The target was a DUF5666 domain-containing protein from Acetobacteraceae.

Target sequence: MNRRDNLALLPILAGLAATPAMAQRRGPHGGLLAGSAGHEVELVAETTNVRIYLIDHGRVAAPRAGDTARLAIQEGQANRTVNLAASGDAFVAALDTPIVAGARVVVSGRMPDGHTVQGRFVMP

Starting nanobody, numbered sequentially along the chain: QVQLVESGGGLVQAGGSLRLSCGASGTSFTILSMGWYRQASGKQRELVASITSEGDTYYADSVKGRFTISRDNAKNTVYLQMNSLKPEDTAVYYCKAGVLRGGPFVSYWGQGTQVTVSS

This is the structural model for those sequences.
């Protein structure tokens, strides 16, 4: 069934979009992939570091030197922001603490051609 | 822990072919992706090809149409068929496996296998 027979239960489609992390798409580096058609971001979040790759029509697009990207992370009631610097084919940053499972993450960055891109994730 | 063992590298003439293999072994792991990276002398390591557990494949532009990645899930093995090899394909090729272990993504790397393409 779907949202309808409850609906009393849920005007909320976002809850369904947060189904198991295994259902989230994976990118070329094995990270989480999200965004609009043709302009996506891949998030690779390890214990002590995080990388964001810009994906242009399925291809890794190196960020412009000097550009930054941003993670907005919501862990329960707590919020934090991580700024990432361009380095080679990715944006990179160290993580003070690992991003916890269930955290909601919004990635914002800029393609080499100047267009902004965003991706929304639920951390597995 | 996941251990990756590469094989199939070597010396080949331009225009030739090689097939790389990478077997993953270990206990209690779920492999989300496997792939091949290469590093030429003096250069940074770059993604060559990858394949996800769902079967999606990705290729670097420089190898598309010449290289094919495939996997055998029963053996936790990934293969890279390299055709129409060029001298610029000369590099150490590394296997990588990305796994999910209780939250953060973890990458495991093989030791590398040398591929040398002579003119």
């Amino acid at each position: 069934m779907n949202r309808r027979d409850n609906l009393a239960l849920l005007p909320i489609l976002a809850g369904l979009a947060a189904t198991p992390a295994m259902a989230q798409r994976r990118g070329p580096h094995g990270g989480l992939l999200a965004g609009s058609a043709g302009h996506e971001v891949e998030l690779v979040a390890e214990t002590t570091n995080v990388r964001i790759y810009l994906i242009d029509h399925g291809r890794v697009a190196a960020p412009r030197a000097g550009d930054t990207a941003r993670l907005a992370i919501q862990e329960g009631q707590a919020n934090r922001t991580v700024n990432l610097a361009a380095s080679g084919d990715a944006f990179v940053a160290a993580l003070d603490t690992p991003i916890v499972a269930g955290a909601r993450v919004v990635v914002s960055g800029r393609m080499p051609d100047g267009h902004t891109v965003q991706g929304r994730f639920v951390m597995p | 822990q996941v251990q990756l063992v590469e094989s199939g590298g070597g010396l080949v003439q331009a225009g030739g072919s090689l097939r790389l293999s990478c077997g993953a072994s270990g206990t209690s792991f779920t492999i989300l992706s496997m792939g091949w990276y290469r590093q030429a002398s003096g250069k940074q390591r770059e993604l060559v090809a990858s394949i996800t557990s769902e079967g999606d494949t990705y290729y670097a532009d420089s190898v598309k149409g010449r290289f094919t990645i495939s996997r055998d899930n029963a053996k936790n093995t990934v293969y890279l068929q390299m055709n129409s090899l060029k001298p610029e394909d000369t590099a150490v090729y590394y296997c990588k496996a990305g796994v999910l272990r209780g939250g953060p993504f973890v990458s495991y790397w093989g030791q590398g296998t040398q591929v040398t393409v002579s003119s």

All the structures and effects on binding described here came from computation, not from experiment.

The first candidate had isoleucine in place of Ser50, in the binder's CDR2, and was a far poorer predicted binder. Serine had lain against the target's Pro28 and hydrogen-bonded to its backbone. Isoleucine is bulkier and lacks a hydroxyl, which may explain why the variant could not be placed reliably. The starting design remained the parent sequence.

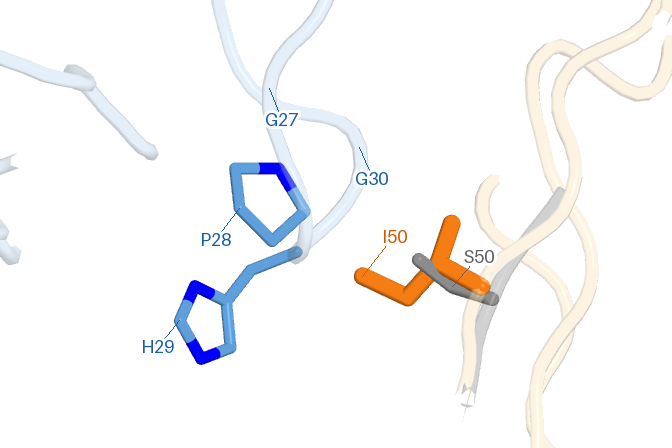
Isoleucine in place of Ser50, overlaid on the parent pose near target Pro28, with the old side chain gray, the new one orange and target residues blue. Only one of the repeated predictions is pictured each time, with dashes for its possible hydrogen bonds; the text goes by what most predictions agree on, which may be fewer bonds.

With histidine in place of Val106 in CDR3, the next candidate ranked far better and became the parent sequence. Valine had made no consistent contact, and histidine only grazed target Glu46, so the benefit was probably indirect. Elsewhere, binder Leu32 reached target Gly30, binder Ser33 hydrogen-bonded to the backbone of target Pro28, and binder Phe105 took over from Pro104 against target Glu46.

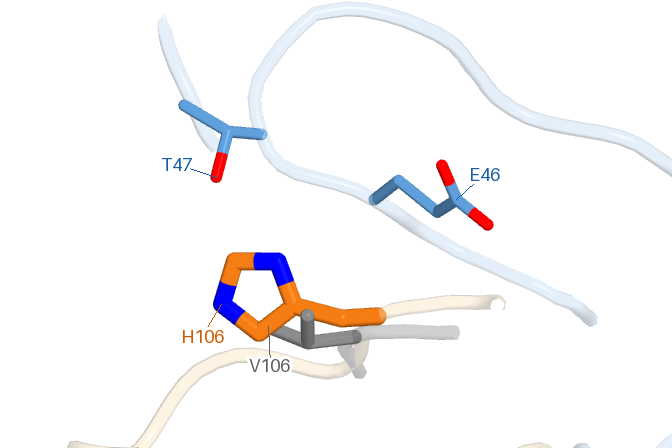
Histidine in place of Val106, with target Glu46 and Thr47.

Valine in place of Leu32, aspartate in place of Tyr58 and methionine in place of Phe105 together scored far below the parent sequence and were dropped. The original residues had covered target Arg26 and Gly30, Gly27 and Pro28, and Gly30, Val44 and Glu46, respectively. With three packing sites altered and no dependable pose, no single replacement could be blamed.

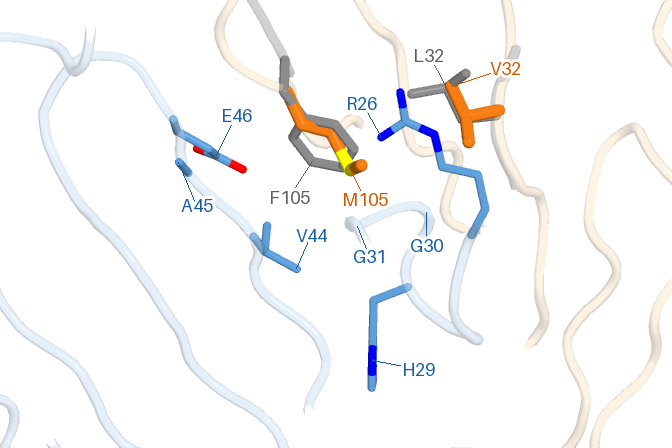
Methionine at 105 and valine at 32, overlaid on the parent pose near target Arg26, Gly30 and Val44.

Another candidate combined aspartate in place of Tyr58, asparagine in place of Leu100 and tyrosine in place of Phe105. It too ranked far worse, and its pose was uncertain. Leu100 had no regular partner, so the likelier causes were trading the ring over target Pro28 for a charge, or adding a hydroxyl near the nonpolar target Val44.

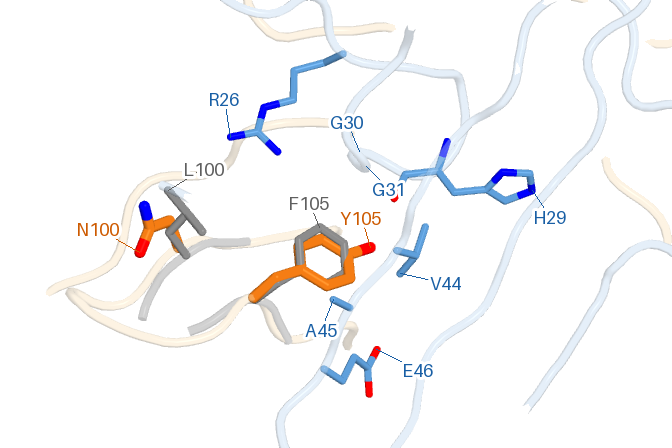
Tyrosine at 105 and asparagine at 100, overlaid on the parent pose near target Arg26, Gly30 and Val44.

Aspartate in place of Ser50, glutamine in place of Lys96 and alanine in place of Ser107 were computed to be strongly unfavorable as a set. Lys96 had only brushed target His29 and Tyr53, but the serines had hydrogen-bonded to target Pro28 and Glu46, respectively. Removing both hydroxyls may have been costly, although no trustworthy pose was available to show it.

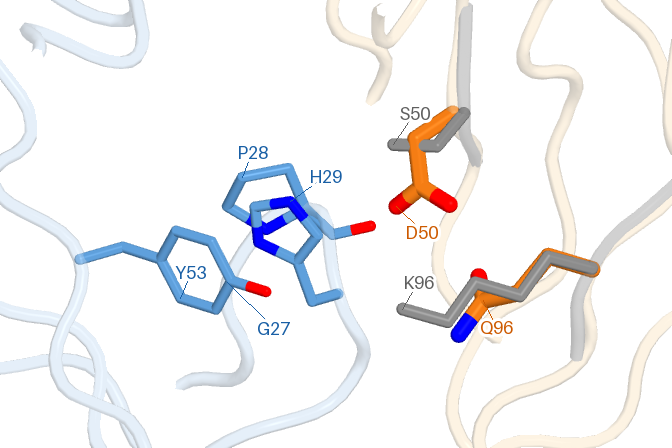
Aspartate at 50 and glutamine at 96, overlaid on the parent pose near target Pro28, His29 and Tyr53.

A candidate with alanine in place of Ser33, aspartate in place of Glu54 and glutamine in place of Leu100 was predicted to bind better, and all three were carried forward. In CDR1, Ala33 gave up the hydrogen bond to target Pro28 and sat lightly against target Gly27 through Gly30. Asp54 kept a negative charge near target Arg26, while Gln100 found no steady partner. These faint contacts did not explain the gain.

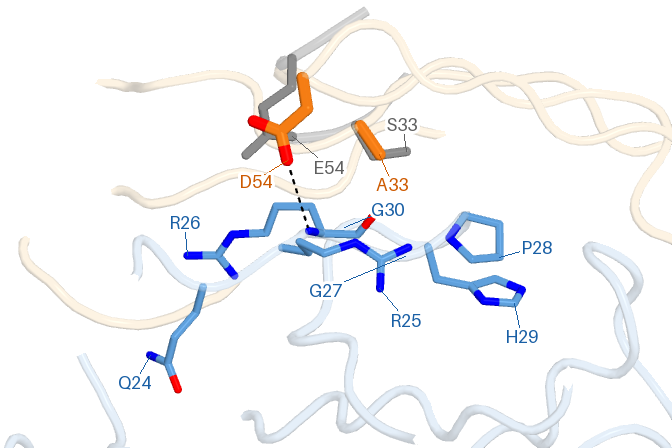
Alanine at 33 and aspartate at 54, with target Gln24 through Gly30.

Histidine in place of Thr52, tryptophan in place of Asp54 and histidine in place of Ser107 made a much poorer predicted binder, with no settled pose. Thr52 had rested on target Arg26, Asp54 had skimmed target Arg25 and Arg26, and Ser107 had bonded to target Glu46. Three larger rings might have crowded the interface, and a complementary charge was also gone.

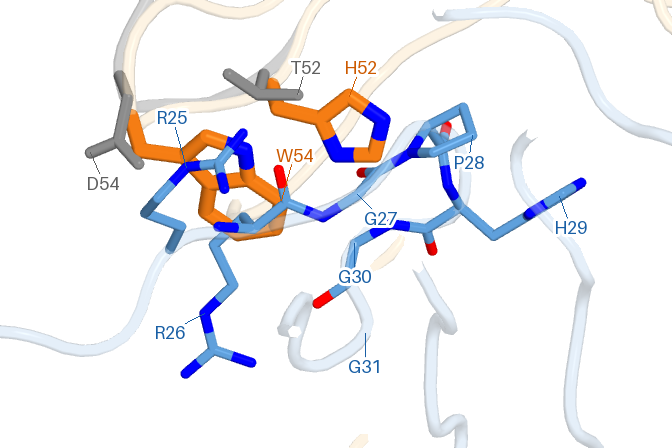
Tryptophan at 54 and histidine at 52, overlaid on the parent pose near target Arg25 and Arg26.

The next replacements were isoleucine in place of Leu32, asparagine in place of Ser53 and arginine in place of Phe105, and the candidate scored far below the parent sequence. Arg105 still lay against target Gly30 and Val44 and added hydrogen bonds to the target backbone at His29 and Gly30. However, Ile32 made only glancing contact, Asn53 made none consistently, and binder Ser50 and Thr52 lost their packing on target Pro28 and Arg26. The new bonds apparently could not offset a looser hold on this loop.

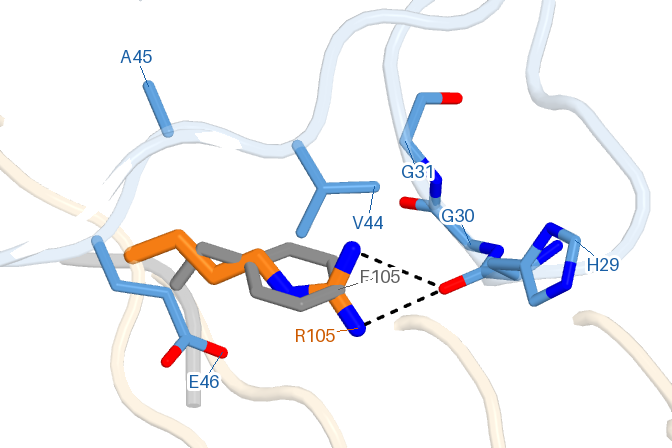
Arginine in place of Phe105, with target His29, Gly30 and Val44.

Lysine in place of Tyr58, tried alone, ranked far worse and left the pose in doubt. This CDR2 ring had covered target Gly27, Pro28 and Gly58. Glycine and proline offer surfaces that suit a flat aromatic group, and a flexible, charged chain was presumably a poor substitute.

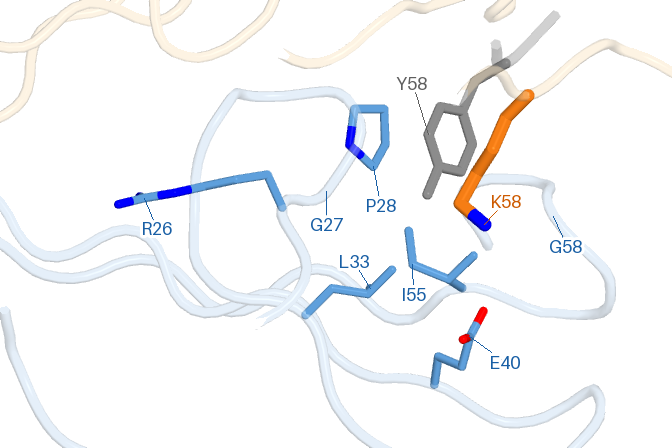
Lysine in place of Tyr58, with target Gly27, Pro28 and Gly58.

With serine in place of Ala33, serine in place of Gly98 and tyrosine in place of Gly102, the candidate was predicted to bind worse and was not kept. Both serines touched the target only lightly, and Ser33 did not recover its earlier hydrogen bond. Tyr102 gained packing against target Ala101, but binder Leu32 lost its packing on target Gly30, and binder Ser50 on target Pro28. Removing two glycines may have reshaped CDR3, though neither was tested alone.

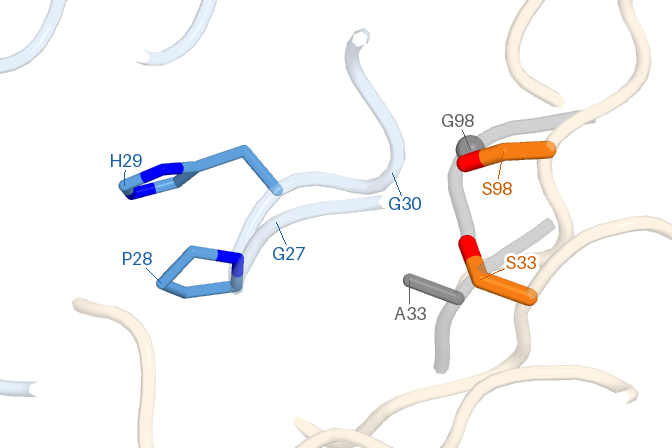
Serines at 33 and 98, with target Gly27 through Gly30.

Valine in place of Tyr58 scored below the parent sequence. It still met target Pro28 but no longer covered target Gly27 or Gly58, and binder Thr52 slipped off target Arg26. The penalty was milder than with lysine, suggesting that nonpolar character helped here but the ring's breadth also mattered.

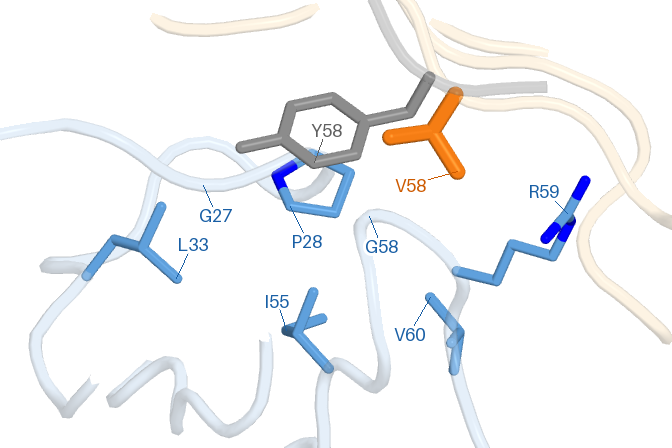
Valine in place of Tyr58, with target Gly27, Pro28 and Gly58.

Arginine in place of Asp54 was computed to be highly unfavorable. Aspartate had made only slight contact with target Arg25 and Arg26, but charges act at a distance. No reliable pose emerged, and repulsion from those two arginines was a plausible cause.

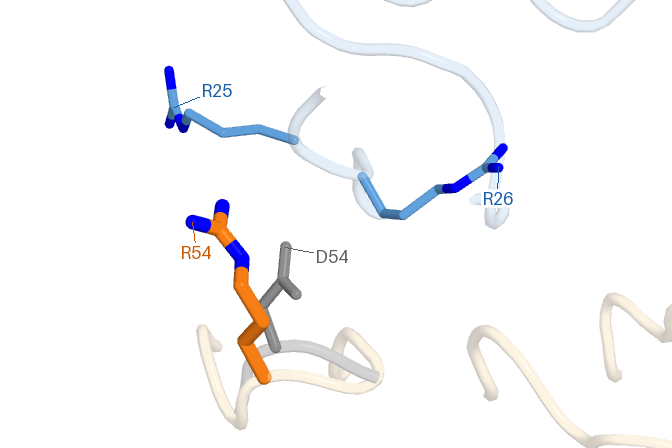
Arginine in place of Asp54, overlaid on the parent pose near target Arg25 and Arg26.

A candidate with glycine in place of Ser50 ranked far worse. Both the hydrogen bond and the packing with target Pro28 disappeared, and a new contact between binder Thr52 and target Gly27 did not compensate. Since larger and smaller residues had both fared badly, the site seemed to need serine's size and hydroxyl.

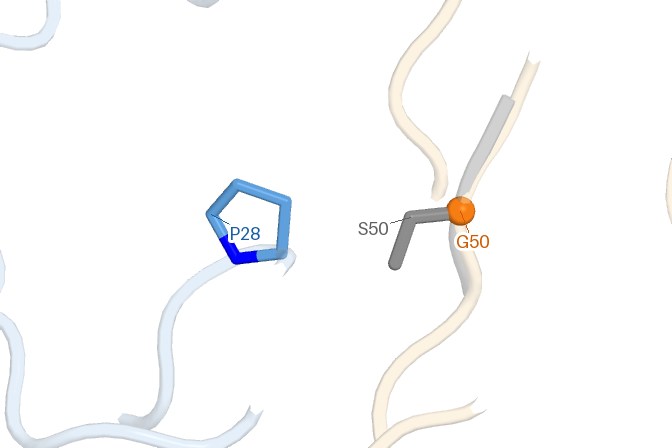
Glycine in place of Ser50, with target Pro28.

Histidine in place of Tyr58, glycine in place of Phe105 and arginine in place of His106 were together predicted to bind far worse. The model could not position this variant with confidence. His106 had only grazed target Glu46, so shrinking the ring over target Pro28 and removing the one on target Val44 were the more obvious suspects.

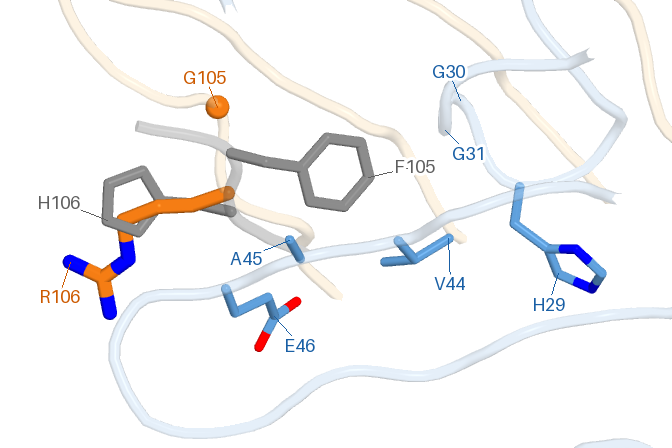
Glycine at 105 and arginine at 106, overlaid on the parent pose near target Gly30, Val44 and Glu46.

Glycine in place of Ser50, arginine in place of Phe105 and aspartate in place of Ser107 also scored far below the parent sequence, without a credible pose. Glycine at 50 had already been damaging alone. Aspartate may have added repulsion by putting a negative charge where serine had bonded to target Glu46.

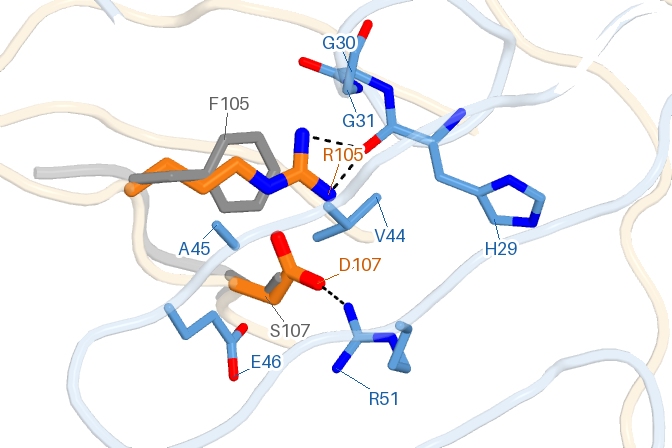
Arginine at 105 and aspartate at 107, with target Gly30, Val44 and Glu46.

Leucine in place of Pro104 gave a better predicted binder, which became the parent sequence. Proline had just reached target Thr47, and leucine lightly touched both that residue and target Pro98. A longer nonpolar side chain or a freer CDR3 backbone may have helped, but the contacts changed too little to decide.

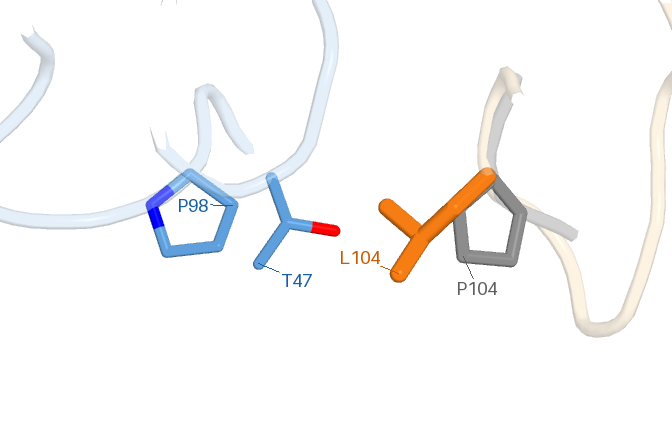
Leucine in place of Pro104, with target Thr47 and Pro98.

Lysine in place of Leu32, leucine in place of Phe105 and valine in place of His106 ranked better as a group and were kept. Lys32 preserved the packing on target Arg26 and Gly30 despite the nearby like charge. Leu105 still covered target Gly30 and Val44 and formed a backbone hydrogen bond with target Ala45, while Val106 had no steady contact.

Binder Asp54 and Gln100 now hydrogen-bonded to target Arg26, and binder Gly103 paired backbone to backbone with target Pro124. These gains may have outweighed the lost bonds from binder Tyr37 to target His29 and from binder Ser107 to target Glu46. No replacement could be credited alone, but the earlier advantage of histidine at 106 had evidently not made it indispensable.

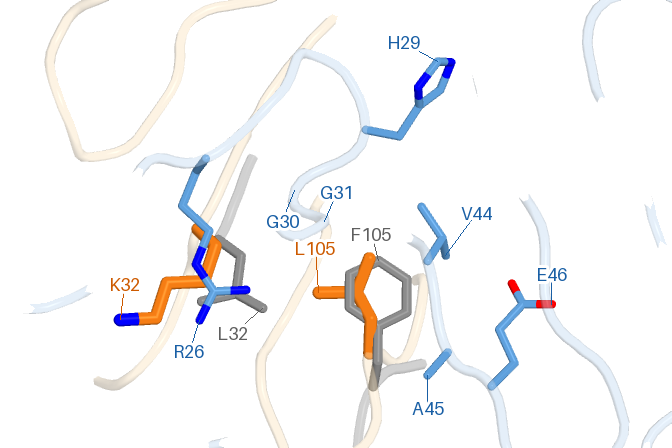
Leucine at 105 and lysine at 32, with target Arg26, Gly30, Val44 and Ala45.

That candidate was the best overall, ranking far better than the start, with a confidently predicted interface. It differed from the start at Lys32, Ala33, Asp54, Gln100, Leu104 and Leu105.

Final sequence: QVQLVESGGGLVQAGGSLRLSCGASGTSFTIKAMGWYRQASGKQRELVASITSDGDTYYADSVKGRFTISRDNAKNTVYLQMNSLKPEDTAVYYCKAGVQRGGLLVSYWGQGTQVTVSS

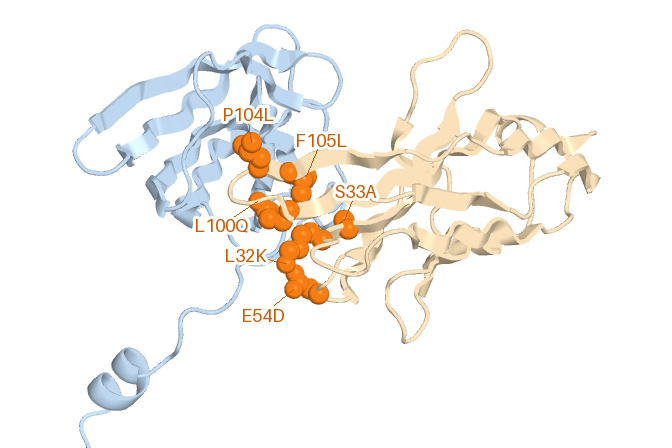
The whole final complex, with the target pale blue, the binder pale orange and the side chains that differ from the start as orange spheres.

The predictions favored a close hold on the target loop from Arg25 to Gly30. The clearest preferences were binder Ser50, small and able to bond to the backbone of target Pro28, and binder Tyr58, broad enough to cover that proline and nearby glycines. Acidic residues suited the target's arginines: binder Asp54 bonded to the backbone of Arg26, while binder Asp56 and Asp61 formed salt bridges with Arg25 and Arg59, respectively.

In CDR3, the predictions favored leucine at 104 against target Ala45 through Thr47, and a sizeable nonpolar residue at 105, leucine or phenylalanine, over target Gly30 and Val44. They argued against enlarging or removing the side chain at binder position 50, putting a charged or small residue at 58, and placing a positive charge at 54.